The target was PriB, a bacterial protein that helps restart stalled DNA replication. The site considered here combined β-strands with a neighboring helical stretch and a few loop residues.

Target sequence: MTNRLVLSGTVCRAPLRKVSPSGIPHCQFVLEHRSVQEEAGFHRQAWCQMPVIVSGHENQAITHSITVGSRITVQGFISCHKAKNGLSKMVLHAEQIELIDSGD

Starting nanobody (VHH) sequence: DVQLVESGGGLVQPGGSLRLSCAASGFTSSTYTMGWFRQAPGKEREFIGAIDLRGGSAYYAVSEKGRFTISRDNSKNTLYLQMNSLRPEDTAVYYCAAGRSLLRSRRAEFWDYWGQGTLVTVSS

This is the structural model for those sequences.
Amino acid sequence: MTNRLVLSGTVCRAPLRKVSPSGIPHCQFVLEHRSVQEEAGFHRQAWCQMPVIVSGHENQAITHSITVGSRITVQGFISCHKAKNGLSKMVLHAEQIELIDSGD
Amino acid sequence: DVQLVESGGGLVQPGGSLRLSCAASGFTSSTYTMGWFRQAPGKEREFIGAIDLRGGSAYYAVSEKGRFTISRDNSKNTLYLQMNSLRPEDTAVYYCAAGRSLLRSRRAEFWDYWGQGTLVTVSS
């Protein structure tokens, strides 16, 4: 069953690192997206702050190049997780990350 | 415009060795990961391994058994696949691929650019 999200934005919250009980390391950050979309004949501003998680031992070293202000495109799957306040929080599980060339 | 051109395929006997080459053009080598996939008849495209252009370290399919080695010549912008101890089940079309992801990916759908492929046949 298809579950694929592609989102571009700017890292707006510093990456946090955790190790799950299974021993798998994770890097979590927040991707801020802003764009103008066309919907039903209108130009609509779209904005979100998407939590992103990068999982697995081999991916952790490269995540040190991701800092606040990094411009990236993330592709992966989305899933909801319960937050401490009991509300569901959507998380983008990263499978591919590309740097966006700023083109000074 | 990114272009990838494989060469070095052909017929080889079981137990033999073969080196494939992939000439790359149209991008800066520092911004791409390059890798090898293969596709046997009737099967899905299978990841073999890749090399990160920034760090130069290689990574391989989880199932890789050490018979294949990936290397790169940055001066020629060429990726190599050294295949040793070849077996009939290694018969496939071998593809060079390139992607811009920072994450190590083994799934074909996450690679942006592909060569046309080179046929390797392992048969007595």

Residues are numbered sequentially along each chain, not by an antibody scheme, and every change was made in the binder. All structures and outcomes were computed predictions, with nothing measured at the bench. The starting nanobody, which had no reliable placement on PriB, served as the initial running best.

## Design 1: position 109

E109->Y exchanged an acidic CDR3 residue, whose contacts could not be assigned, for an aromatic one. The design ranked lower than the start and was dropped. It too lacked a settled position on PriB, so no contact explained the difference.

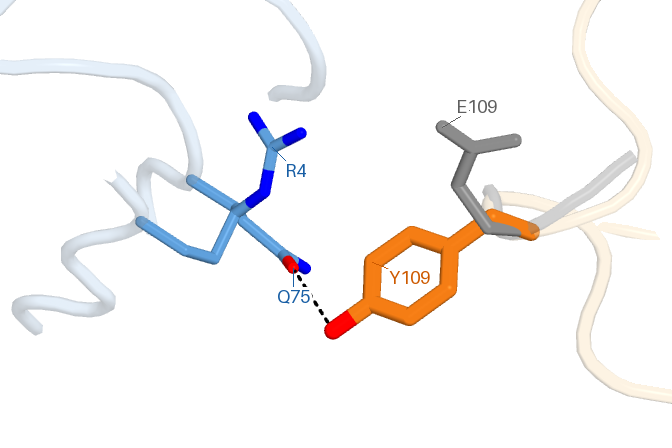
E109->Y is shown with the old side chain in gray, the new one in orange, and target residues R4 and Q75 in blue. Dashes in these pictures mark polar contacts in a single prediction; the text follows the consensus of the predictions, so the two can differ.

## Design 2: positions 100 and 110

R100->K/F110->H altered two CDR3 residues that as yet had no defined partners. Predicted binding was far stronger, and this became the running best. The nanobody now took a definite position: its K100 formed a salt bridge with target E98, while its H110 lay against target E95 and Q96, making a backbone hydrogen bond to the latter. A flexible amine and a small polar ring plausibly suited this acidic, polar strand, though neither change could be credited alone.

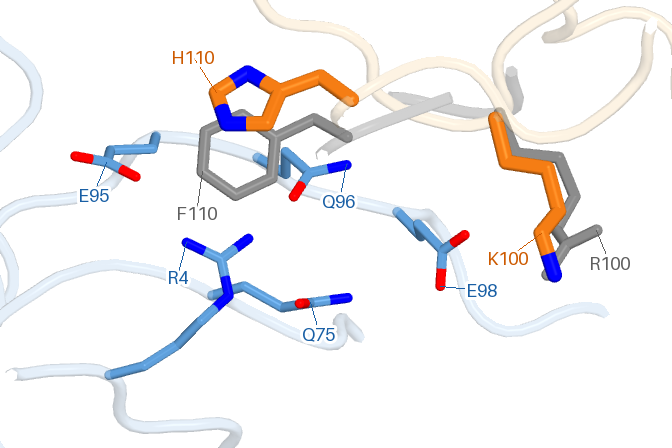
R100->K/F110->H is shown with target R4, Q75, E95, Q96 and E98.

## Design 3: positions 33, 100 and 110

T33->S/K100->R/H110->F restored the original residues facing target E95, Q96 and E98, and trimmed a CDR1 threonine that had no lasting contact. It scored below the running best. Binder R100 still touched target E98 but without the salt bridge, a likely cost. Binder F110 kept the histidine's contacts and added target Q75, while S33 found no partner.

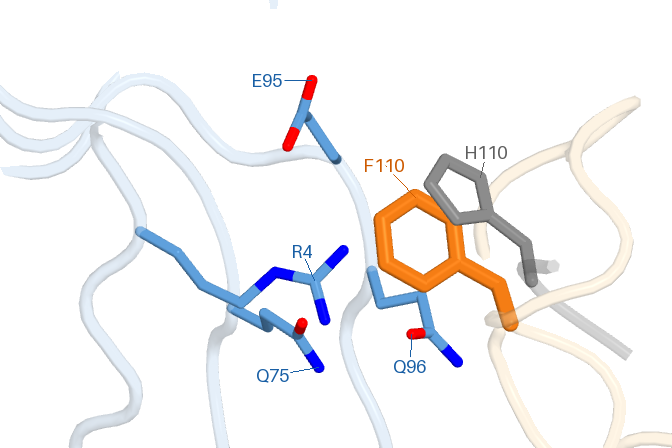
H110->F appears beside target R4, Q75, E95 and Q96.

## Design 4: positions 29, 101 and 110

In S29->K/S101->H/H110->N, the first residue had no stable partner. Binder S101 had touched target Q96 and hydrogen-bonded to the I97 backbone, and H110 had rested on target E95 and Q96. The design came out far behind in the prediction, with no dependable placement. Histidine may have been too bulky for the serine's close approach to the strand, although the other changes could have contributed.

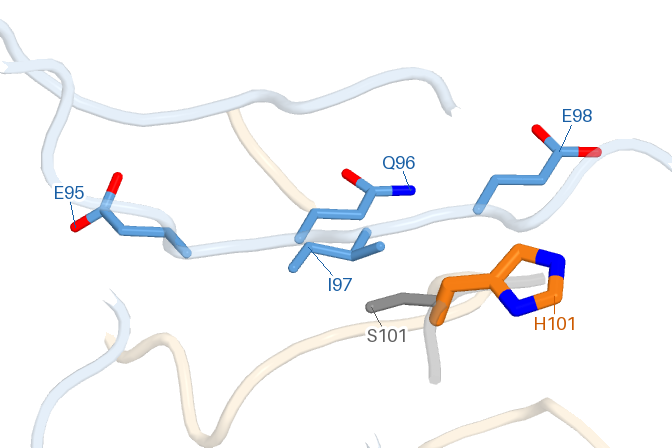
S101->H is drawn with target residues E95 through E98.

## Design 5: positions 101, 104 and 107

S101->N/R104->L/R107->Q replaced the same serine and two arginines. Binder R104 had made a salt bridge with target E58 and a backbone hydrogen bond to N59, while binder R107 had paired with target E95. The predicted effect was negative, and the nanobody sat differently. Its L104 met target N59, I62, E95 and I97, pairing backbones with I97; its N101 paired backbones with target L99; and its Q107 only grazed target Q96. This arrangement apparently did not repay the lost charge pairs.

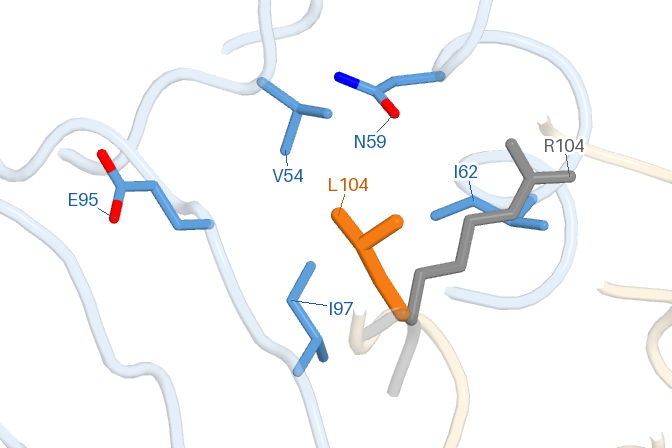
R104->L is shown among target V54, N59, I62, E95 and I97, with the old binder laid onto the new pose.

## Design 6: position 112

D112->A removed a CDR3 carboxylate that had lain close to target E98. The design ranked higher and replaced design 2 as the running best. The alanine made no persistent contact, so the gain probably came from relieving repulsion between like charges. A side chain could thus improve the prediction without touching the target.

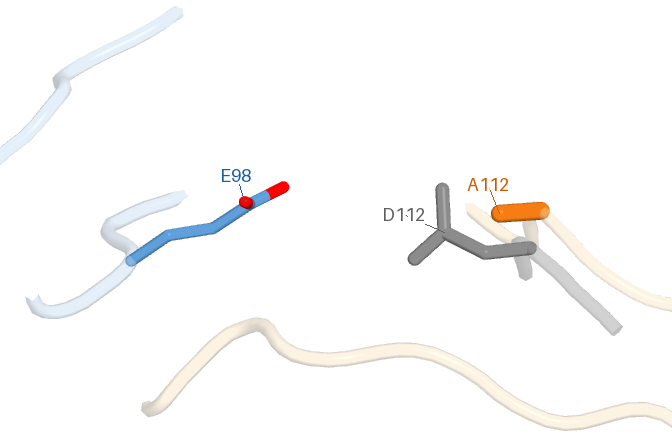
D112->A appears with target E98.

## Design 7: positions 104 and 106

R104->A/R106->E changed the arginines that had formed salt bridges with target E58, the first also bonding to target N59. Predicted binding was much weaker, and the complex lost its defined geometry. Removing one positive charge and reversing the other likely turned attraction to E58 into repulsion.

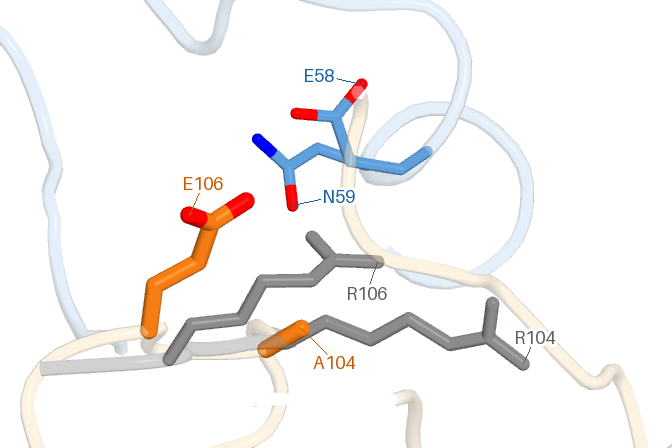
R104->A/R106->E is shown with target E58 and N59.

## Design 8: positions 100 and 103

K100->R/L103->F enlarged the lysine touching target E98 and a leucine nestled among target V54, N59 and A94 through I97. The design ranked far lower and could not be placed reliably. A rigid phenyl ring may have overfilled the leucine's niche, but arginine at 100 had also featured in the decline of design 3.

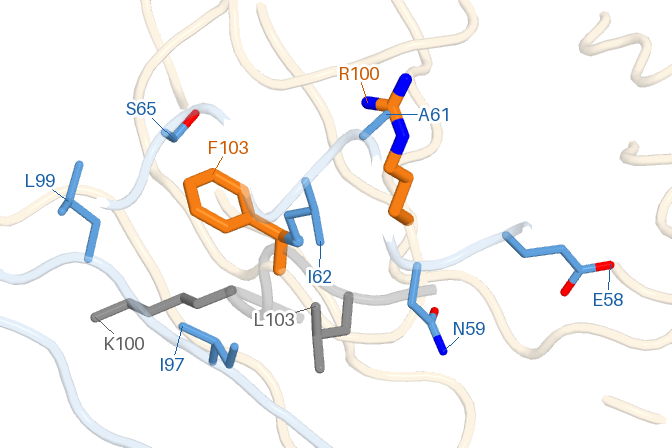
K100->R/L103->F is drawn with target residues including N59, I62, I97 and L99.

## Design 9: positions 103, 106 and 107

L103->D/R106->P/R107->H replaced the nestled leucine and the arginines paired with target E58 and E95. It scored far below the running best, and no clear binding mode emerged. Burying a carboxylate, constraining the loop with proline and giving up salt bridges were all plausible costs.

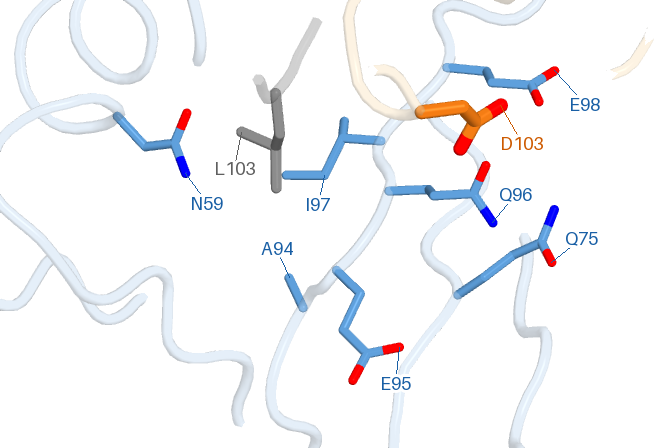
L103->D is overlaid on the earlier pose, near target N59 and A94 through E98.

## Design 10: positions 101 to 103

S101->I/L102->T/L103->K rewrote the segment running along the target strand. Between the hydrogen-bonding serine and the nestled leucine, binder L102 had touched target I62 and L99 and paired backbones with I97. The predicted effect was strongly negative, leaving the nanobody's position uncertain. The changes inverted the segment's pattern of polarity, probably sacrificing both the hydroxyl's hydrogen bond and nonpolar packing.

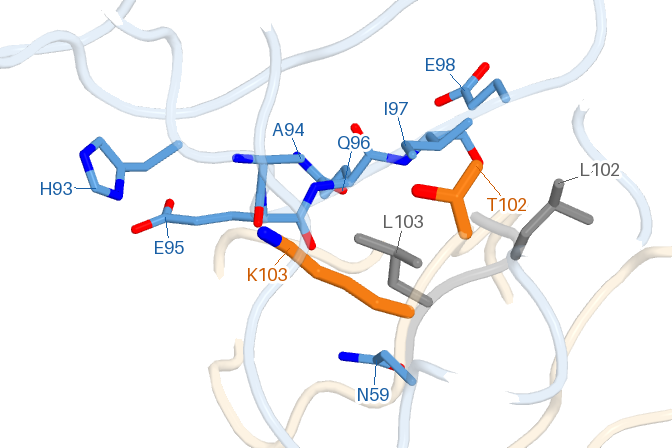
L102->T/L103->K is superimposed on the earlier pose, with target N59 and H93 through E98.

## Design 11: positions 54, 100 and 103

R54->T/K100->R/L103->G changed a CDR2 arginine that had brushed target I62, the lysine at target E98, and the leucine beside target V54 and I97. This design fell far behind in the prediction, with no trustworthy interface. Glycine would have left the leucine's niche empty and loosened the loop, a likely though unisolated cause.

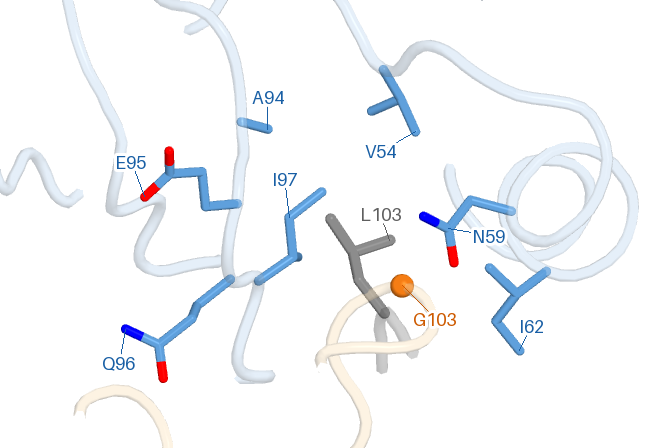
L103->G is laid onto the earlier pose, among target V54, N59, I62 and A94 through I97.

## Design 12: positions 102, 103 and 106

L102->I/L103->S/R106->N altered both leucines, which had packed around target V54, I62, I97 and L99, and an arginine paired with target E58. Predicted binding was far weaker, and no contacts could be assigned. A small polar serine and a lost charge seemed more disruptive than the exchange of leucine for its isomer, though this design could not separate them.

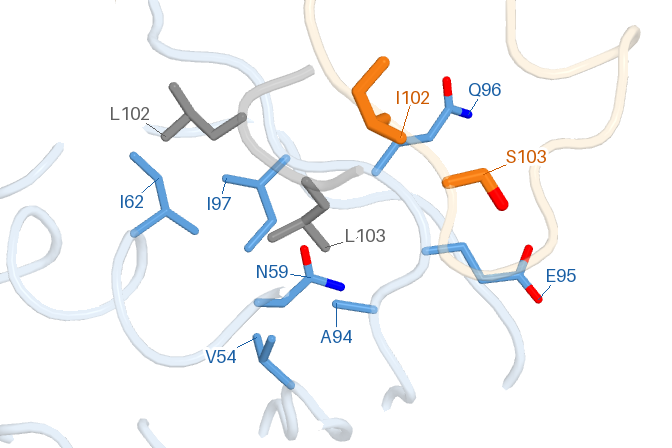
L102->I/L103->S is shown on the earlier pose, with target residues including V54, N59, I62 and I97.

## Design 13: positions 31, 33 and 102

T31->I/T33->S/L102->I changed two CDR1 threonines without stable contacts and the leucine on target I62 and L99. It scored above design 6 and became the running best. Binder I102 retained those contacts and the backbone bond to target I97, and now also packed against I66 and I97. As neither CDR1 residue engaged PriB, a better fit of the β-branched side chain to this nonpolar patch was the likeliest explanation, though it was not tested alone.

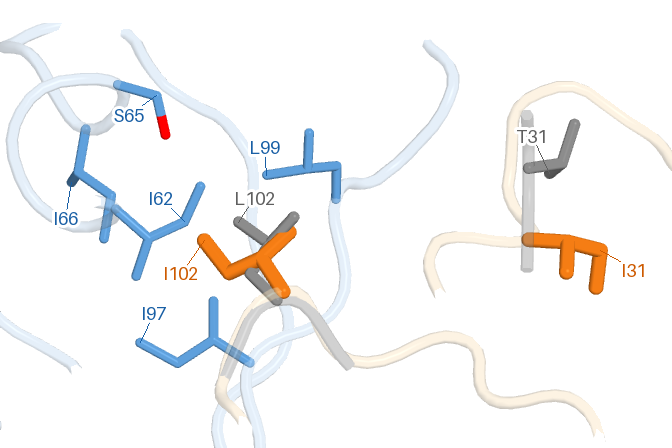
T31->I/L102->I appears with target I62, S65, I66, I97 and L99.

## Design 14: positions 32 and 101

Y32->P/S101->I replaced a CDR1 tyrosine with no regular partner and the serine bonded to the backbone of target I97. The design ranked far lower, without a credible placement. Isoleucine could not supply the serine's side-chain hydrogen bond, and proline may also have distorted CDR1.

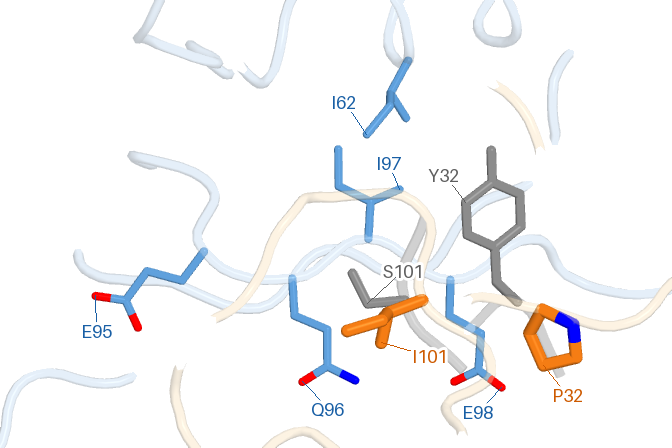
Y32->P/S101->I is drawn with target I62 and E95 through E98.

## Design 15: positions 102 and 110

I102->L/H110->F reverted the isoleucine on the nonpolar patch and the histidine on target E95 and Q96. Predicted binding was weaker. Binder L102 kept its backbone bond but no longer packed against target I66 or I97. Binder F110 reached target R4 but lost the hydrogen bond to Q96. Either loss could have accounted for the decline.

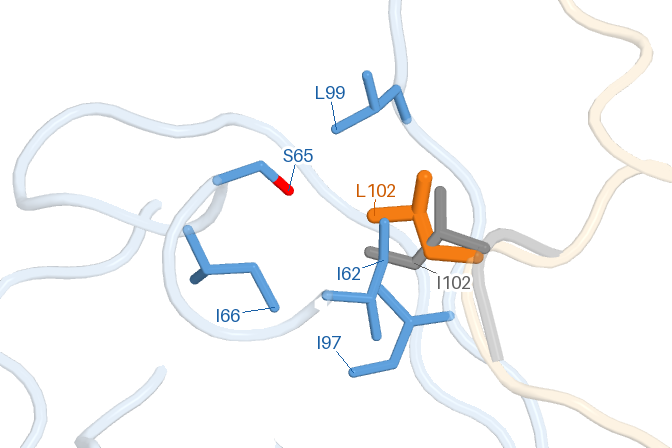
I102->L is shown against target I62, S65, I66, I97 and L99.

## Design 16: positions 100, 102 and 103

K100->P/I102->L/L103->F removed the lysine paired with target E98 and reshaped both nonpolar residues around target I97. The result scored far below the running best, and its orientation was unresolved. As in design 8, phenylalanine may have crowded the niche, here alongside a lost charge and a stiffened backbone.

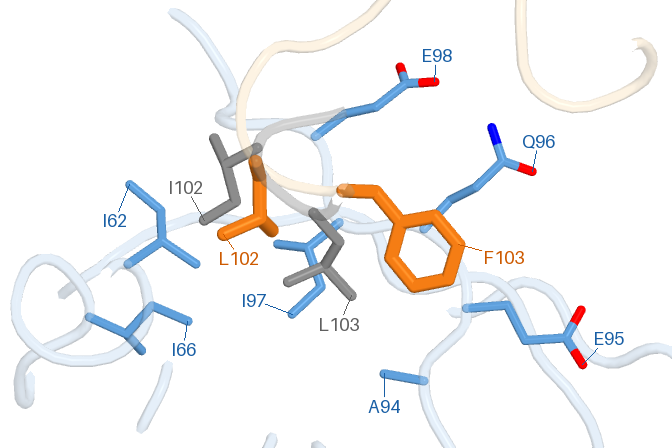
I102->L/L103->F is overlaid on the earlier pose, with target I62, I66 and A94 through E98.

## Design 17: position 103

L103->P changed only the leucine lodged among target V54, N59 and A94 through I97. The predicted effect was large and negative, and no well-defined complex remained. This isolated the position's importance, but not the reason for it: proline could have both reduced packing and bent the adjacent backbone away from target I97.

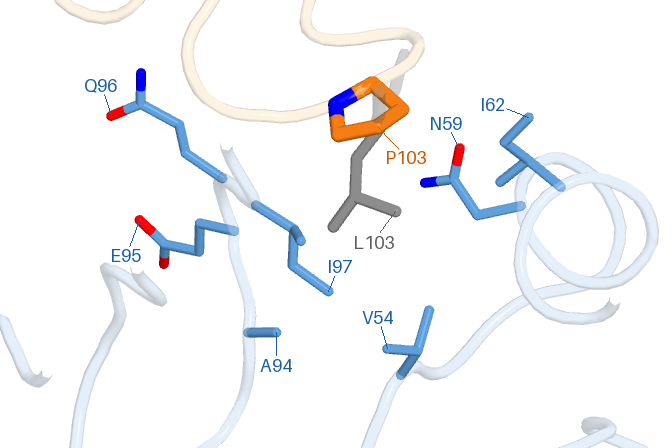
L103->P is placed on the earlier pose, among target V54, N59, I62 and A94 through I97.

## Design 18: positions 100 and 104

K100->N/R104->P neutralized residues that had formed salt bridges with target E98 and E58, respectively. The design came out far behind in the prediction. Both replacements still touched their glutamates but could not pair by charge, and binder R106 also lost its bridge to E58, perhaps because proline reshaped the loop. Contact alone appeared a poor substitute for complementary charge.

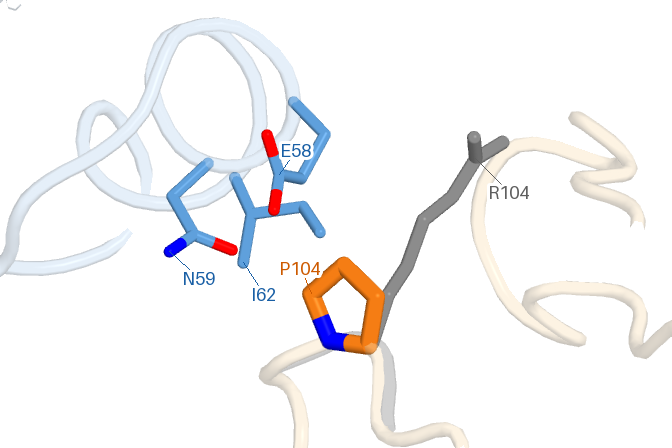
R104->P appears beside target E58, N59 and I62.

## Design 19: positions 102, 104 and 110

I102->W/R104->K/H110->S changed the residues facing the target's nonpolar patch, its E58 and N59, and its E95 and Q96. The design ranked far lower and had no convincing position on PriB. Tryptophan was plausibly too large to allow backbone pairing, although the smaller side chains at 104 and 110 may also have mattered.

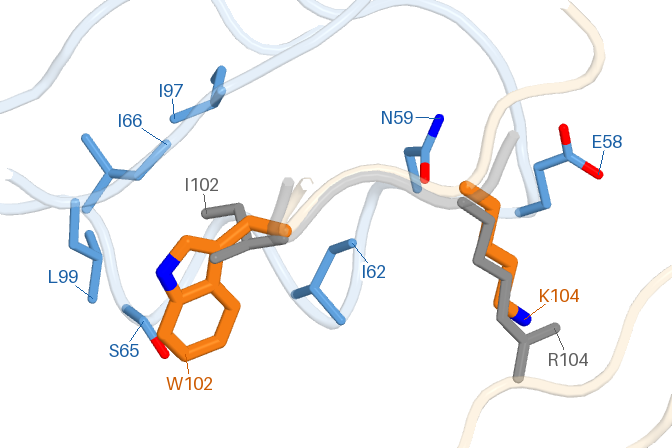
I102->W/R104->K is shown with target residues including E58, N59, I62, I66 and I97.

## The resulting interface

Design 13 was the overall best, ranking far above the start with a confidently predicted interface. It carried T31->I/T33->S/R100->K/L102->I/F110->H/D112->A.

Final sequence: DVQLVESGGGLVQPGGSLRLSCAASGFTSSIYSMGWFRQAPGKEREFIGAIDLRGGSAYYAVSEKGRFTISRDNSKNTLYLQMNSLRPEDTAVYYCAAGKSILRSRRAEHWAYWGQGTLVTVSS

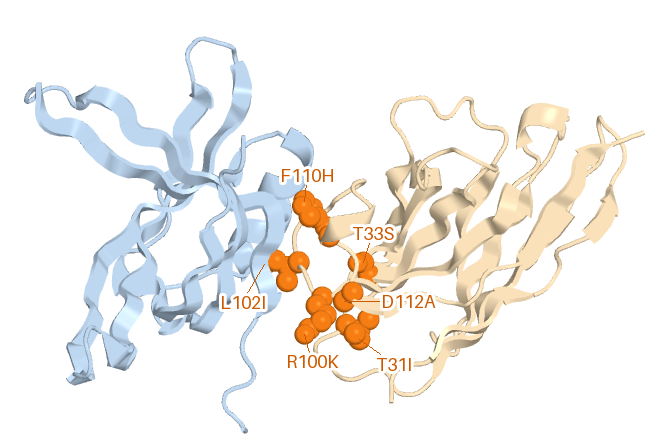
The whole final complex is shown with the target in pale blue, the binder in pale orange, and side chains differing from the start as orange spheres.

The predictions favored a CDR3 that paired with the target backbone at I97, with a nonpolar center and positive flanks. At the center, they favored a small hydrogen-bonding serine at binder position 101, isoleucine at 102 against target I62, I66, I97 and L99, and leucine at 103 in the niche by target V54 and N59. On the flanks, they favored lysine at 100 for target E98, arginines at 104 and 106 for E58, arginine at 107 for E95, and histidine at 110 against E95 and Q96.

Single changes argued against an acid at binder position 112, near target E98, and against proline at 103. Combined changes argued, less directly, against aromatic bulk at 102 or 103, polar or tiny residues at 103, larger side chains at 101, and prolines or lost positive charges where the loop faced the target's glutamates.